The target was Cmr5, a CRISPR type III-B/RAMP module-associated protein from Pseudomonadota.

Target sequence: MQVRSKKYAENAYPLVSGIKNQQDVPEAKYRTLALSLPTMIMQSGLAQSVGFLMAKSEKEHAMILKHLASLLGFSDVQKLHAEVLAADIVKYQILTRNAIEASSWLKRYTQALLEK

Starting minibinder sequence: SSPEERFLLRLKRRHQRELRTLRRILEKLQRAYAAAGYGSPALAKAVAGVEFLIETEIFIIDTLNDLIQYAREEAAAANQ

Folding the sequences together gives this model.
Amino acid sequence: MQVRSKKYAENAYPLVSGIKNQQDVPEAKYRTLALSLPTMIMQSGLAQSVGFLMAKSEKEHAMILKHLASLLGFSDVQKLHAEVLAADIVKYQILTRNAIEASSWLKRYTQALLEK
Amino acid sequence: SSPEERFLLRLKRRHQRELRTLRRILEKLQRAYAAAGYGSPALAKAVAGVEFLIETEIFIIDTLNDLIQYAREEAAAANQ
């Protein structure tokens, strides 16, 4: 069912477009992260990817993780992280697939809207 | 081929191998479950878990196919 994918597309567009208005977030650095995020999750797994982004503490890392959490329906990054850590095997797989799909929309809009 | 395409192809091959491994595991679990007369809750849960892992691998491979196609189109455009 593709209803969730349509919602990710609708919600991801303003998030990525809004980066142009964020004086605190380097657009080029956000772009680099957004282009790599789906493959980061597929290569290293969701838990490692979330942990890496939290540990970096740079504004672009915080922003991309905030965007991912928002798309997945979490009010903040800490709640996403808690759910990732608490999820059983079934929930973790579903969350991973959703994260790959949501981050893929962030990548698509980044390619369309943000410049190198 | 581009460095991005080669990386994506390697990642896809890794997931294809994982998918084949999971399918073999599922076959063994299904046979064990049937041999137990479908009465083992532990085997039912194991079967369901592996089915979700397989669904995730298929999803990842499909996503990688899209990304590979995009990388090829980007490389072709850059050569024009």
């Amino acid at each position: 069912m593709q209803v969730r994918s349509k919602k990710y597309a609708e919600n991801a567009y303003p998030l990525v477009s809004g980066i142009k208005n964020q004086q605190d977030v380097p657009e080029a650095k956000y772009r680099t992260l957004a282009l790599s995020l789906p493959t980061m999750i597929m290569q290293s797994g969701l838990a490692q990817s979330v942990g890496f982004l939290m540990a970096k503490s740079e504004k672009e890392h915080a922003m991309i993780l905030k965007h991912l959490a928002s798309l997945l329906g979490f009010s903040d990054v800490q709640k996403l992280h808690a759910e990732v850590l608490a999820a059983d095997i079934v929930k973790y797989q579903i969350l991973t697939r959703n994260a790959i799909e949501a981050s893929s929309w962030l990548k698509r809009y980044t390619q369309a809207l943000l410049e190198k | 081929s581009s460095p991005e395409e080669r990386f994506l192809l390697r990642l896809k091959r890794r997931h294809q191998r994982e998918l084949r491994t999971l399918r073999r595991i599922l076959e063994k679990l299904q046979r064990a479950y049937a041999a137990a007369g479908y009465g083992s809750p532990a085997l039912a849960k194991a079967v369901a878990g592996v089915e979700f892992l397989i669904e995730t691998e298929i999803f990842i491979i499909d996503t990688l196919n899209d990304l590979i196609q995009y990388a090829r189109e980007e490389a072709a455009a850059a050569n024009q």

All structures and all effects on binding described here were computed by a predictive model, not measured.

## Round 1: L53M

For the L53M variant, the predicted verdict was a much improved binder. On binder helix 2, L53 had rested against target I89 and Q93, and methionine kept the same partners. The contacts alone therefore did not explain the gain, although a longer, unbranched, more flexible side chain may have fitted that surface better. M53 was carried forward.

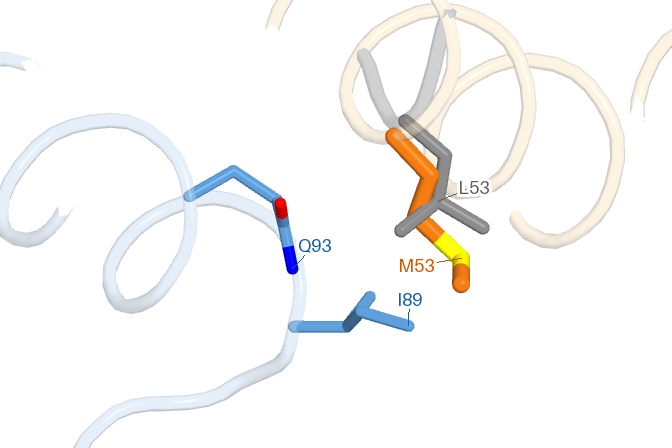
L53M beside target I89 and Q93, with the old side chain in gray, the new one in orange and target residues in blue. The close-ups each come from a single predicted structure, whose polar contacts are dashed; the text goes by what most predictions agree on, which may be fewer bonds.

## Round 2: L11I

Against the best design so far, L11I likely lost on predicted binding. L11, on binder helix 1, had lain against target M42 and Q43, whereas isoleucine reached only Q43. Binder T56 gained packing with target Q93, but this did not make up the difference. Isoleucine has leucine's volume but branches nearer the backbone, so shape probably mattered here. L11 stayed.

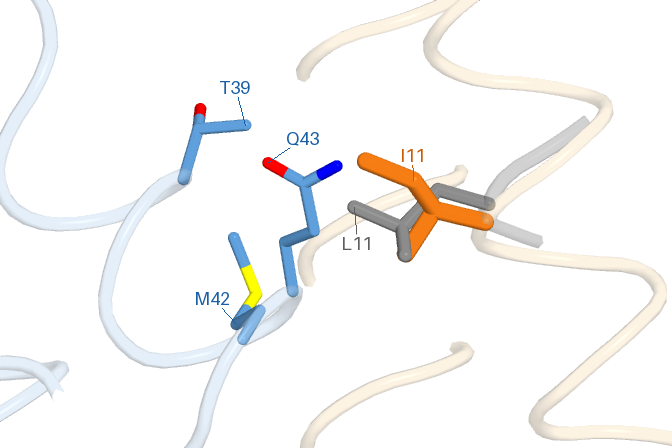
L11I with target T39, M42 and Q43.

## Round 3: L64S

The sequence containing L64S was predicted to bind the target far more loosely. L64, on binder helix 2, had sat against target M42, and with serine there the binder could not be placed reliably. A small polar side chain presumably failed to cover the greasy methionine as leucine had. The replacement was dropped.

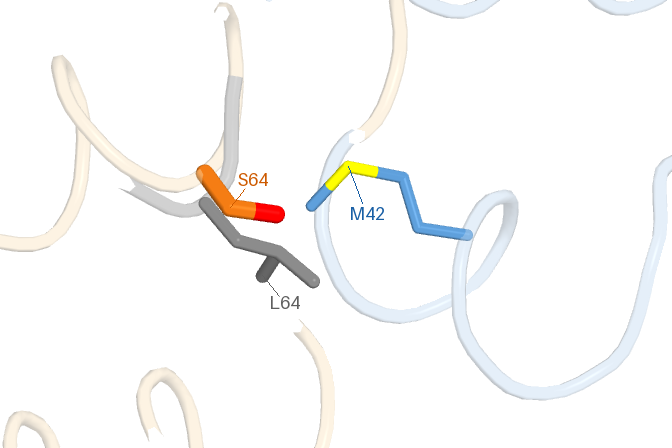
L64S next to target M42.

## Round 4: L11S and F59Y

For the variant with L11S and F59Y, the computed verdict was a severely impaired binder. Binder L11 had contacted target M42 and Q43, while F59 on helix 2 had lain against target R97 and I100. The variant gave no trustworthy arrangement of the complex. Serine removed nonpolar surface and tyrosine added a hydroxyl that can be costly to bury, so either could have been responsible. Neither was kept.

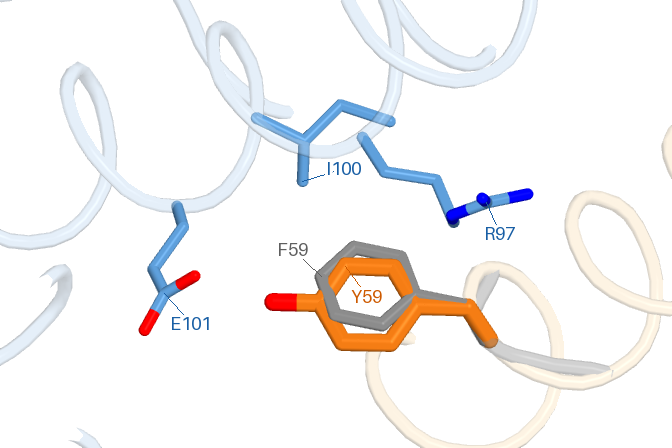
F59Y with target R97, I100 and E101, the variant laid onto the earlier design's pose.

## Round 5: I60V

Compared with the best design so far, I60V was expected to lose heavily on binding. I60, on binder helix 2, had spanned target M42 and I100, but with valine the binder's position became uncertain. Valine keeps the branching and is only one carbon smaller, which suggested that this hydrophobic patch needed isoleucine's full reach. I60 was retained.

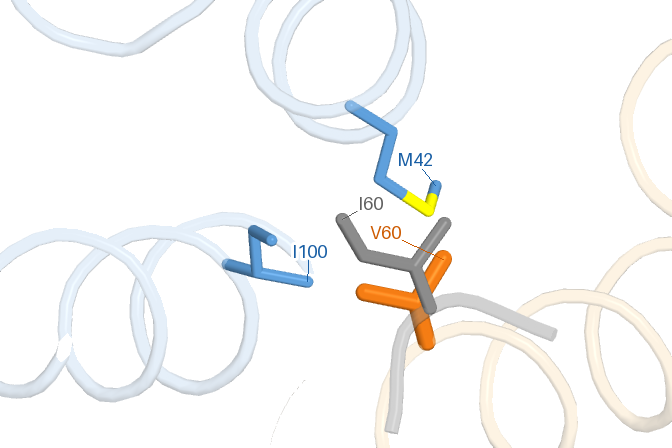
I60V with target M42 and I100.

## Round 6: L64F

The sequence containing L64F bound the target much more loosely in the prediction. Leucine had packed against target M42, while phenylalanine left no dependable picture of the interface. The ring is hydrophobic too, but larger and flat. Taken with the serine result, this implied that binder position 64 needed a particular size and shape as well as nonpolar character. L64 remained.

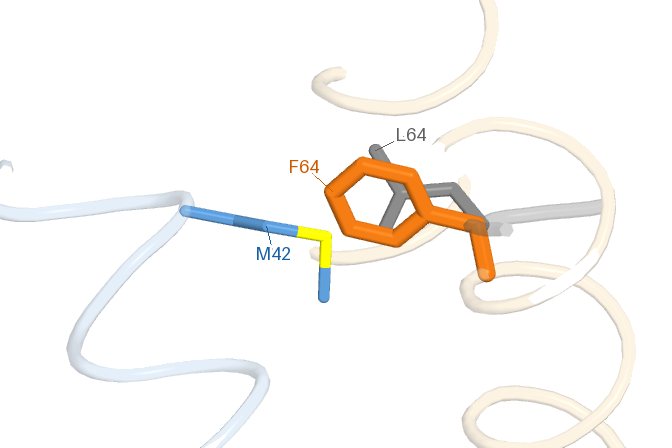
L64F next to target M42.

## Round 7: Y70E

The predicted verdict on Y70E was an improved binder. In the best design so far, Y70 on helix 2 had made no lasting contact with the target. Glutamate just brushed target K107, and the salt bridge between binder E55 and target R97 disappeared. Attraction between the new negative charge and the lysine may have helped, although so light a contact was thin evidence. E70 was carried forward with M53.

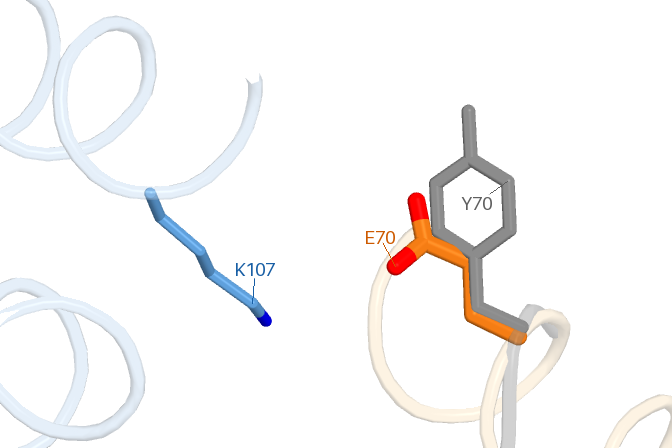
Y70E near target K107.

## Round 8: L8F and T56K

Against the best design so far, L8F with T56K likely lost by a wide margin on modelled binding. Binder L8, on helix 1, had only grazed target T39. T56, on helix 2, had hydrogen-bonded to target Q93 and R97 and also leaned on that arginine. The variant could not be docked with confidence. Lysine plausibly disrupted those bonds and put a positive charge beside another, but its effect was not separated from that of L8F. Both were discarded.

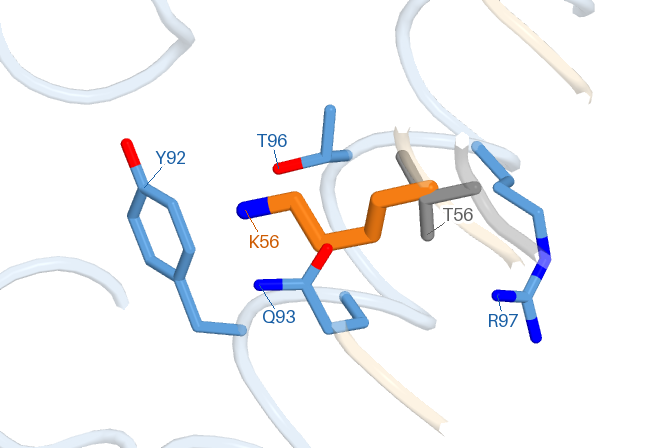
T56K with target Y92, Q93, T96 and R97, the variant laid onto the earlier design's pose.

## Round 9: G49Y and T63V

The sequence containing G49Y and T63V was computed to bind far more loosely. Both positions lay on binder helix 2. Tyrosine pressed against target I89 and V90, which glycine had scarcely reached, and valine kept threonine's contact with target M42 while adding I100. However, target R97 lost its hydrogen bonds to binder T56 and to the backbone of binder F52. The added packing may have nudged the helix out of place, though neither replacement could be blamed alone. Neither was kept.

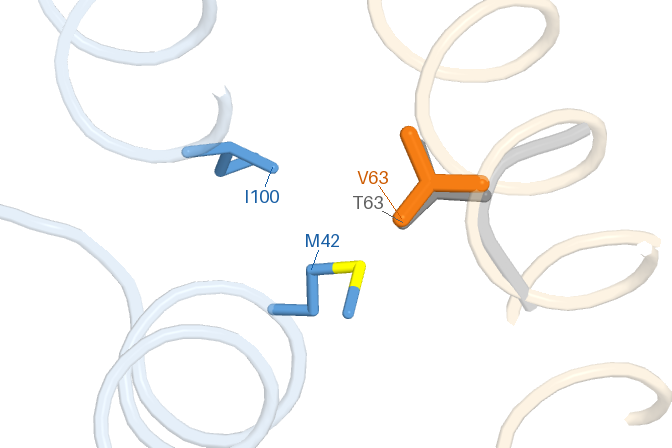
T63V with target M42 and I100.

## Round 10: H15F

For H15F, the modelled verdict was a greatly impaired binder. H15, on binder helix 1, had formed a hydrogen bond to the backbone of target M42. Phenylalanine lay against M42 instead, and binder L11 lost its own contact with that residue. A phenyl ring lacks histidine's hydrogen-bonding nitrogens, so the polar link had probably helped to position helix 1. H15 stayed.

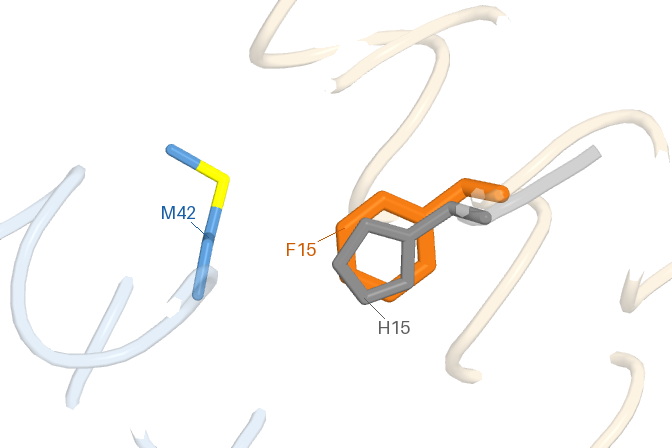
H15F beside target M42.

## Round 11: L8F and F52Y

Set against the best design so far, L8F with F52Y was predicted to lose on binding. Binder F8 skimmed target T39 just as leucine had. On helix 2, Y52 preserved phenylalanine's packing with target V90, Q93 and I94, and its backbone still hydrogen-bonded to target R97. Binder F7 even gained contact with target T39. These contacts did not account for the decline, and both replacements were set aside.

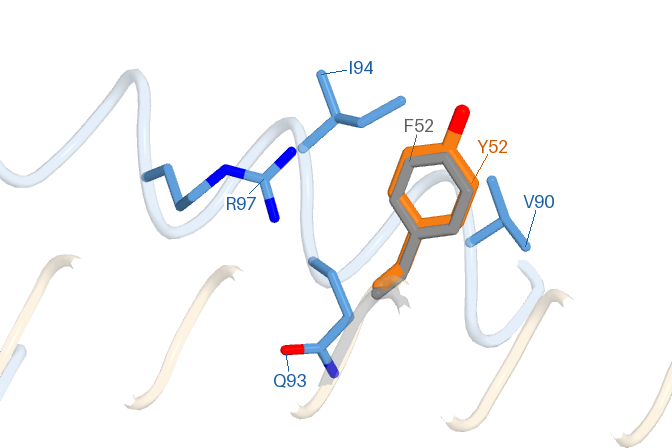
F52Y with target V90, Q93, I94 and R97.

## Round 12: L11Y

The sequence containing L11Y was expected to hold the target far more loosely. Leucine had fitted against target M42 and Q43, but tyrosine produced no reliable binding mode. Its large, polar-tipped ring may have crowded the site. Since isoleucine had also done worse, binder position 11 seemed to favor leucine's particular shape, and L11 was kept.

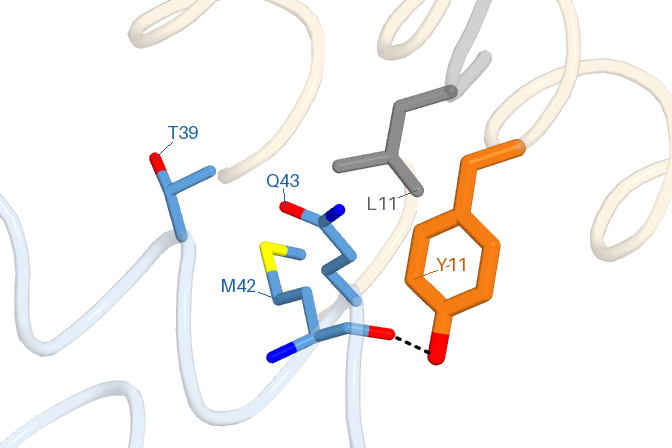
L11Y with target T39, M42 and Q43.

## Round 13: F59W

The computed verdict on F59W was a much impaired binder. Tryptophan kept phenylalanine's contacts with target R97 and I100 and extended to E101, while binder E55 regained its salt bridge with R97. Nothing in these contacts explained the loss, although the larger ring may have fitted with strain. A more extensive interface was not necessarily a better one, and F59 remained.

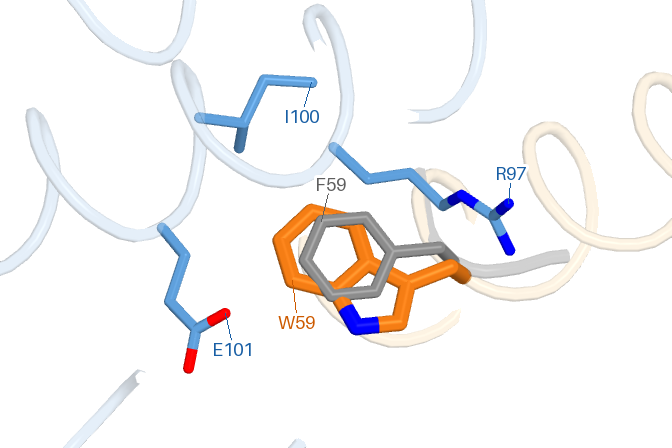
F59W with target R97, I100 and E101.

## Round 14: K28A and A48K

Against the best design so far, K28A with A48K likely won on predicted binding. Position 28, on binder helix 1, had no persistent target contact as either lysine or alanine. On helix 2, A48 had hardly reached target V90, whereas K48 packed against it. Lysine's long hydrocarbon stem can cover a nonpolar residue while its charge stays in water. That offered one possible explanation, but the replacements were not tested separately. Both were carried forward with M53 and E70.

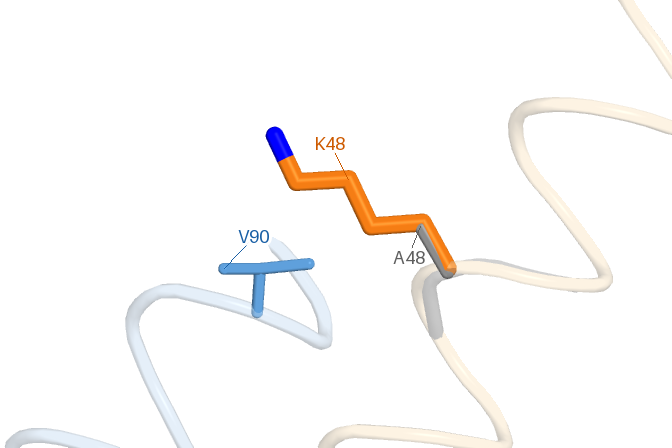
A48K beside target V90.

## Round 15: F7L and L8W

The sequence containing F7L and L8W was modelled as binding much more loosely. On binder helix 1, F7 had covered target T39 and Q43, and leucine held on to neither. W8 settled against T39, which L8 had only grazed. Elsewhere, binder L11 lost target M42, binder K48 lost target V90, and the backbone of binder F52 lost its bond to target R97. Moving bulk from position 7 to 8 may thus have unsettled both helices. The pair was dropped.

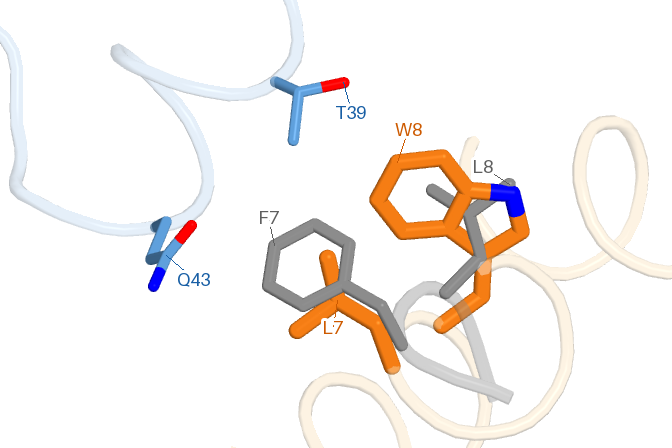
F7L and L8W with target T39 and Q43.

## Round 16: F52S

For F52S, the predicted verdict was a roughly equivalent binder. Serine still met target V90 and Q93 and kept the backbone hydrogen bond to target R97. The contact with target I94 went, as did that between binder K48 and V90, so neither appeared essential. A bond made by the backbone needs no particular side chain, which may partly explain why the ring was dispensable. With no gain from the change, F52 stayed.

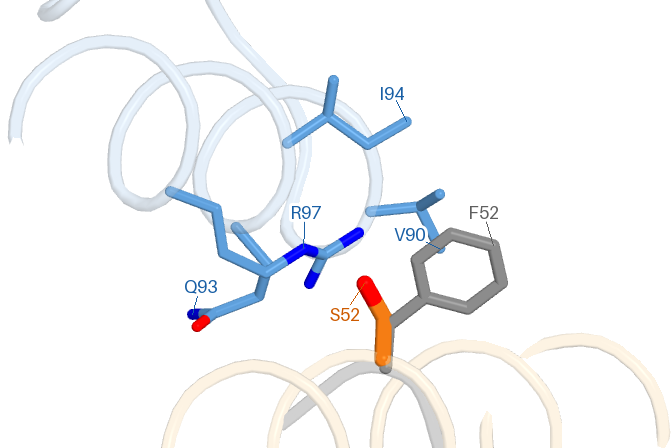
F52S with target V90, Q93, I94 and R97.

## Round 17: L67V and E70D

Compared with the best design so far, L67V with E70D likely tied on computed binding. L67, on binder helix 2, had lightly touched target T39, M42 and K107, and valine still brushed T39 and K107. Aspartate kept the negative charge at binder position 70 but gave up glutamate's faint contact with K107. These marginal positions apparently tolerated shorter side chains of similar chemistry. Neither replacement was adopted.

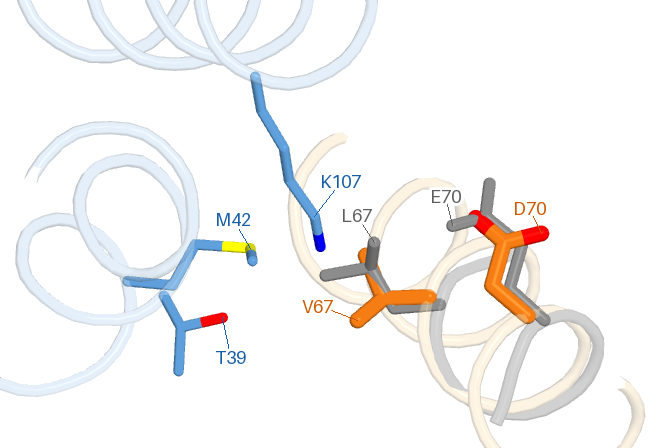
L67V and E70D with target T39, M42 and K107.

## Round 18: G49I

The sequence containing G49I was predicted to bind the target more loosely. Glycine had made glancing contact with target I89 and V90, while isoleucine packed against I89. Binder K48 lost target V90, and binder R14 gained a hydrogen bond to the backbone of target M42. As with the earlier variant containing tyrosine here, added bulk came with rearrangements elsewhere, suggesting that glycine let helix 2 sit close to the target. G49 was retained.

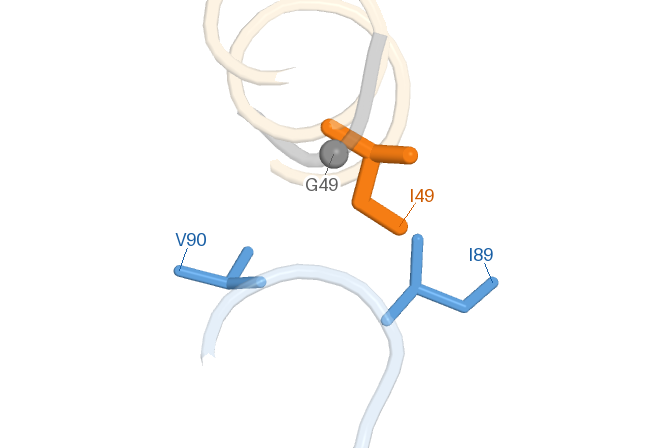
G49I with target I89 and V90.

## Round 19: R14L

The modelled verdict on R14L was an impaired binder. R14, on binder helix 1, had lain along target Q43 and hydrogen-bonded to its backbone. Leucine made no stable contact with the target. It is shorter and has no side-chain hydrogen-bond donor, so it probably could fill neither of arginine's roles. R14 stayed.

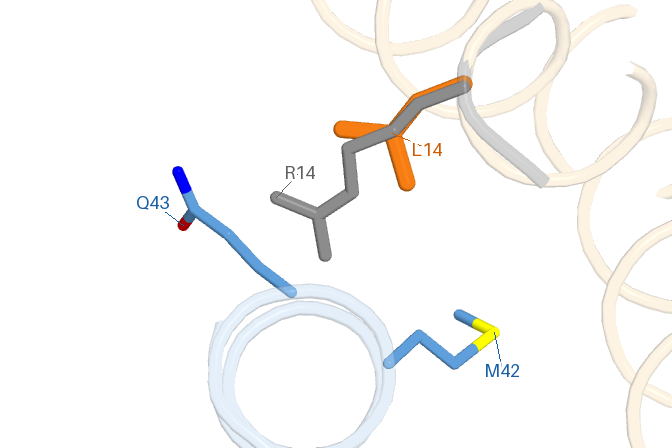
R14L with target M42 and Q43.

## The best design and what the predictions favored

The best design overall came from round 14 and carried K28A, A48K, L53M and Y70E. It was predicted to bind far better than the starting design, with a confidently modelled interface.

Final sequence: SSPEERFLLRLKRRHQRELRTLRRILEALQRAYAAAGYGSPALAKAVKGVEFMIETEIFIIDTLNDLIQEAREEAAAANQ

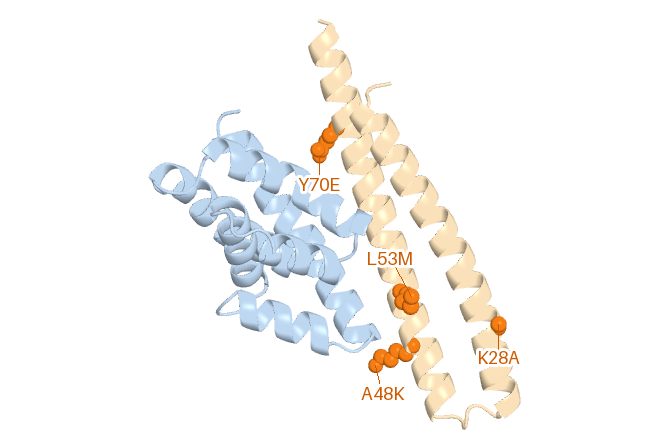
The whole final complex, with the target in pale blue, the binder in pale orange and the side chains that differ from the start as orange spheres.

The predictions favored closely fitted nonpolar side chains along binder helix 2: methionine at 53 against target I89 and Q93, phenylalanine at 59 against target R97 and I100, isoleucine at 60 across target M42 and I100, and leucine at 64 on M42. On helix 1 they favored leucine at 11 against target M42 and Q43. Binder F7 and T63 also packed at the interface, but were changed only in pairs, leaving their individual importance uncertain.

The preferred designs also kept their hydrogen-bonding side chains. Binder R14 and H15 reached the target backbone at Q43 and M42, respectively, and a nonpolar replacement at either weakened predicted binding. Binder T56 bonded to target Q93 and R97, though it too was never changed alone. The salt bridge from binder E55 to R97 was present in the final complex, but had come and gone without tracking the outcomes.

At the margins, the predictions preferred glutamate to tyrosine at binder position 70, near target K107, and favored K48 together with A28. They tolerated serine at 52, and valine at 67 paired with aspartate at 70. They disfavored bulk at 49, larger rings at 11, 59 or 64, smaller side chains at 60 or 64, and new packing gained at the expense of existing hydrogen bonds.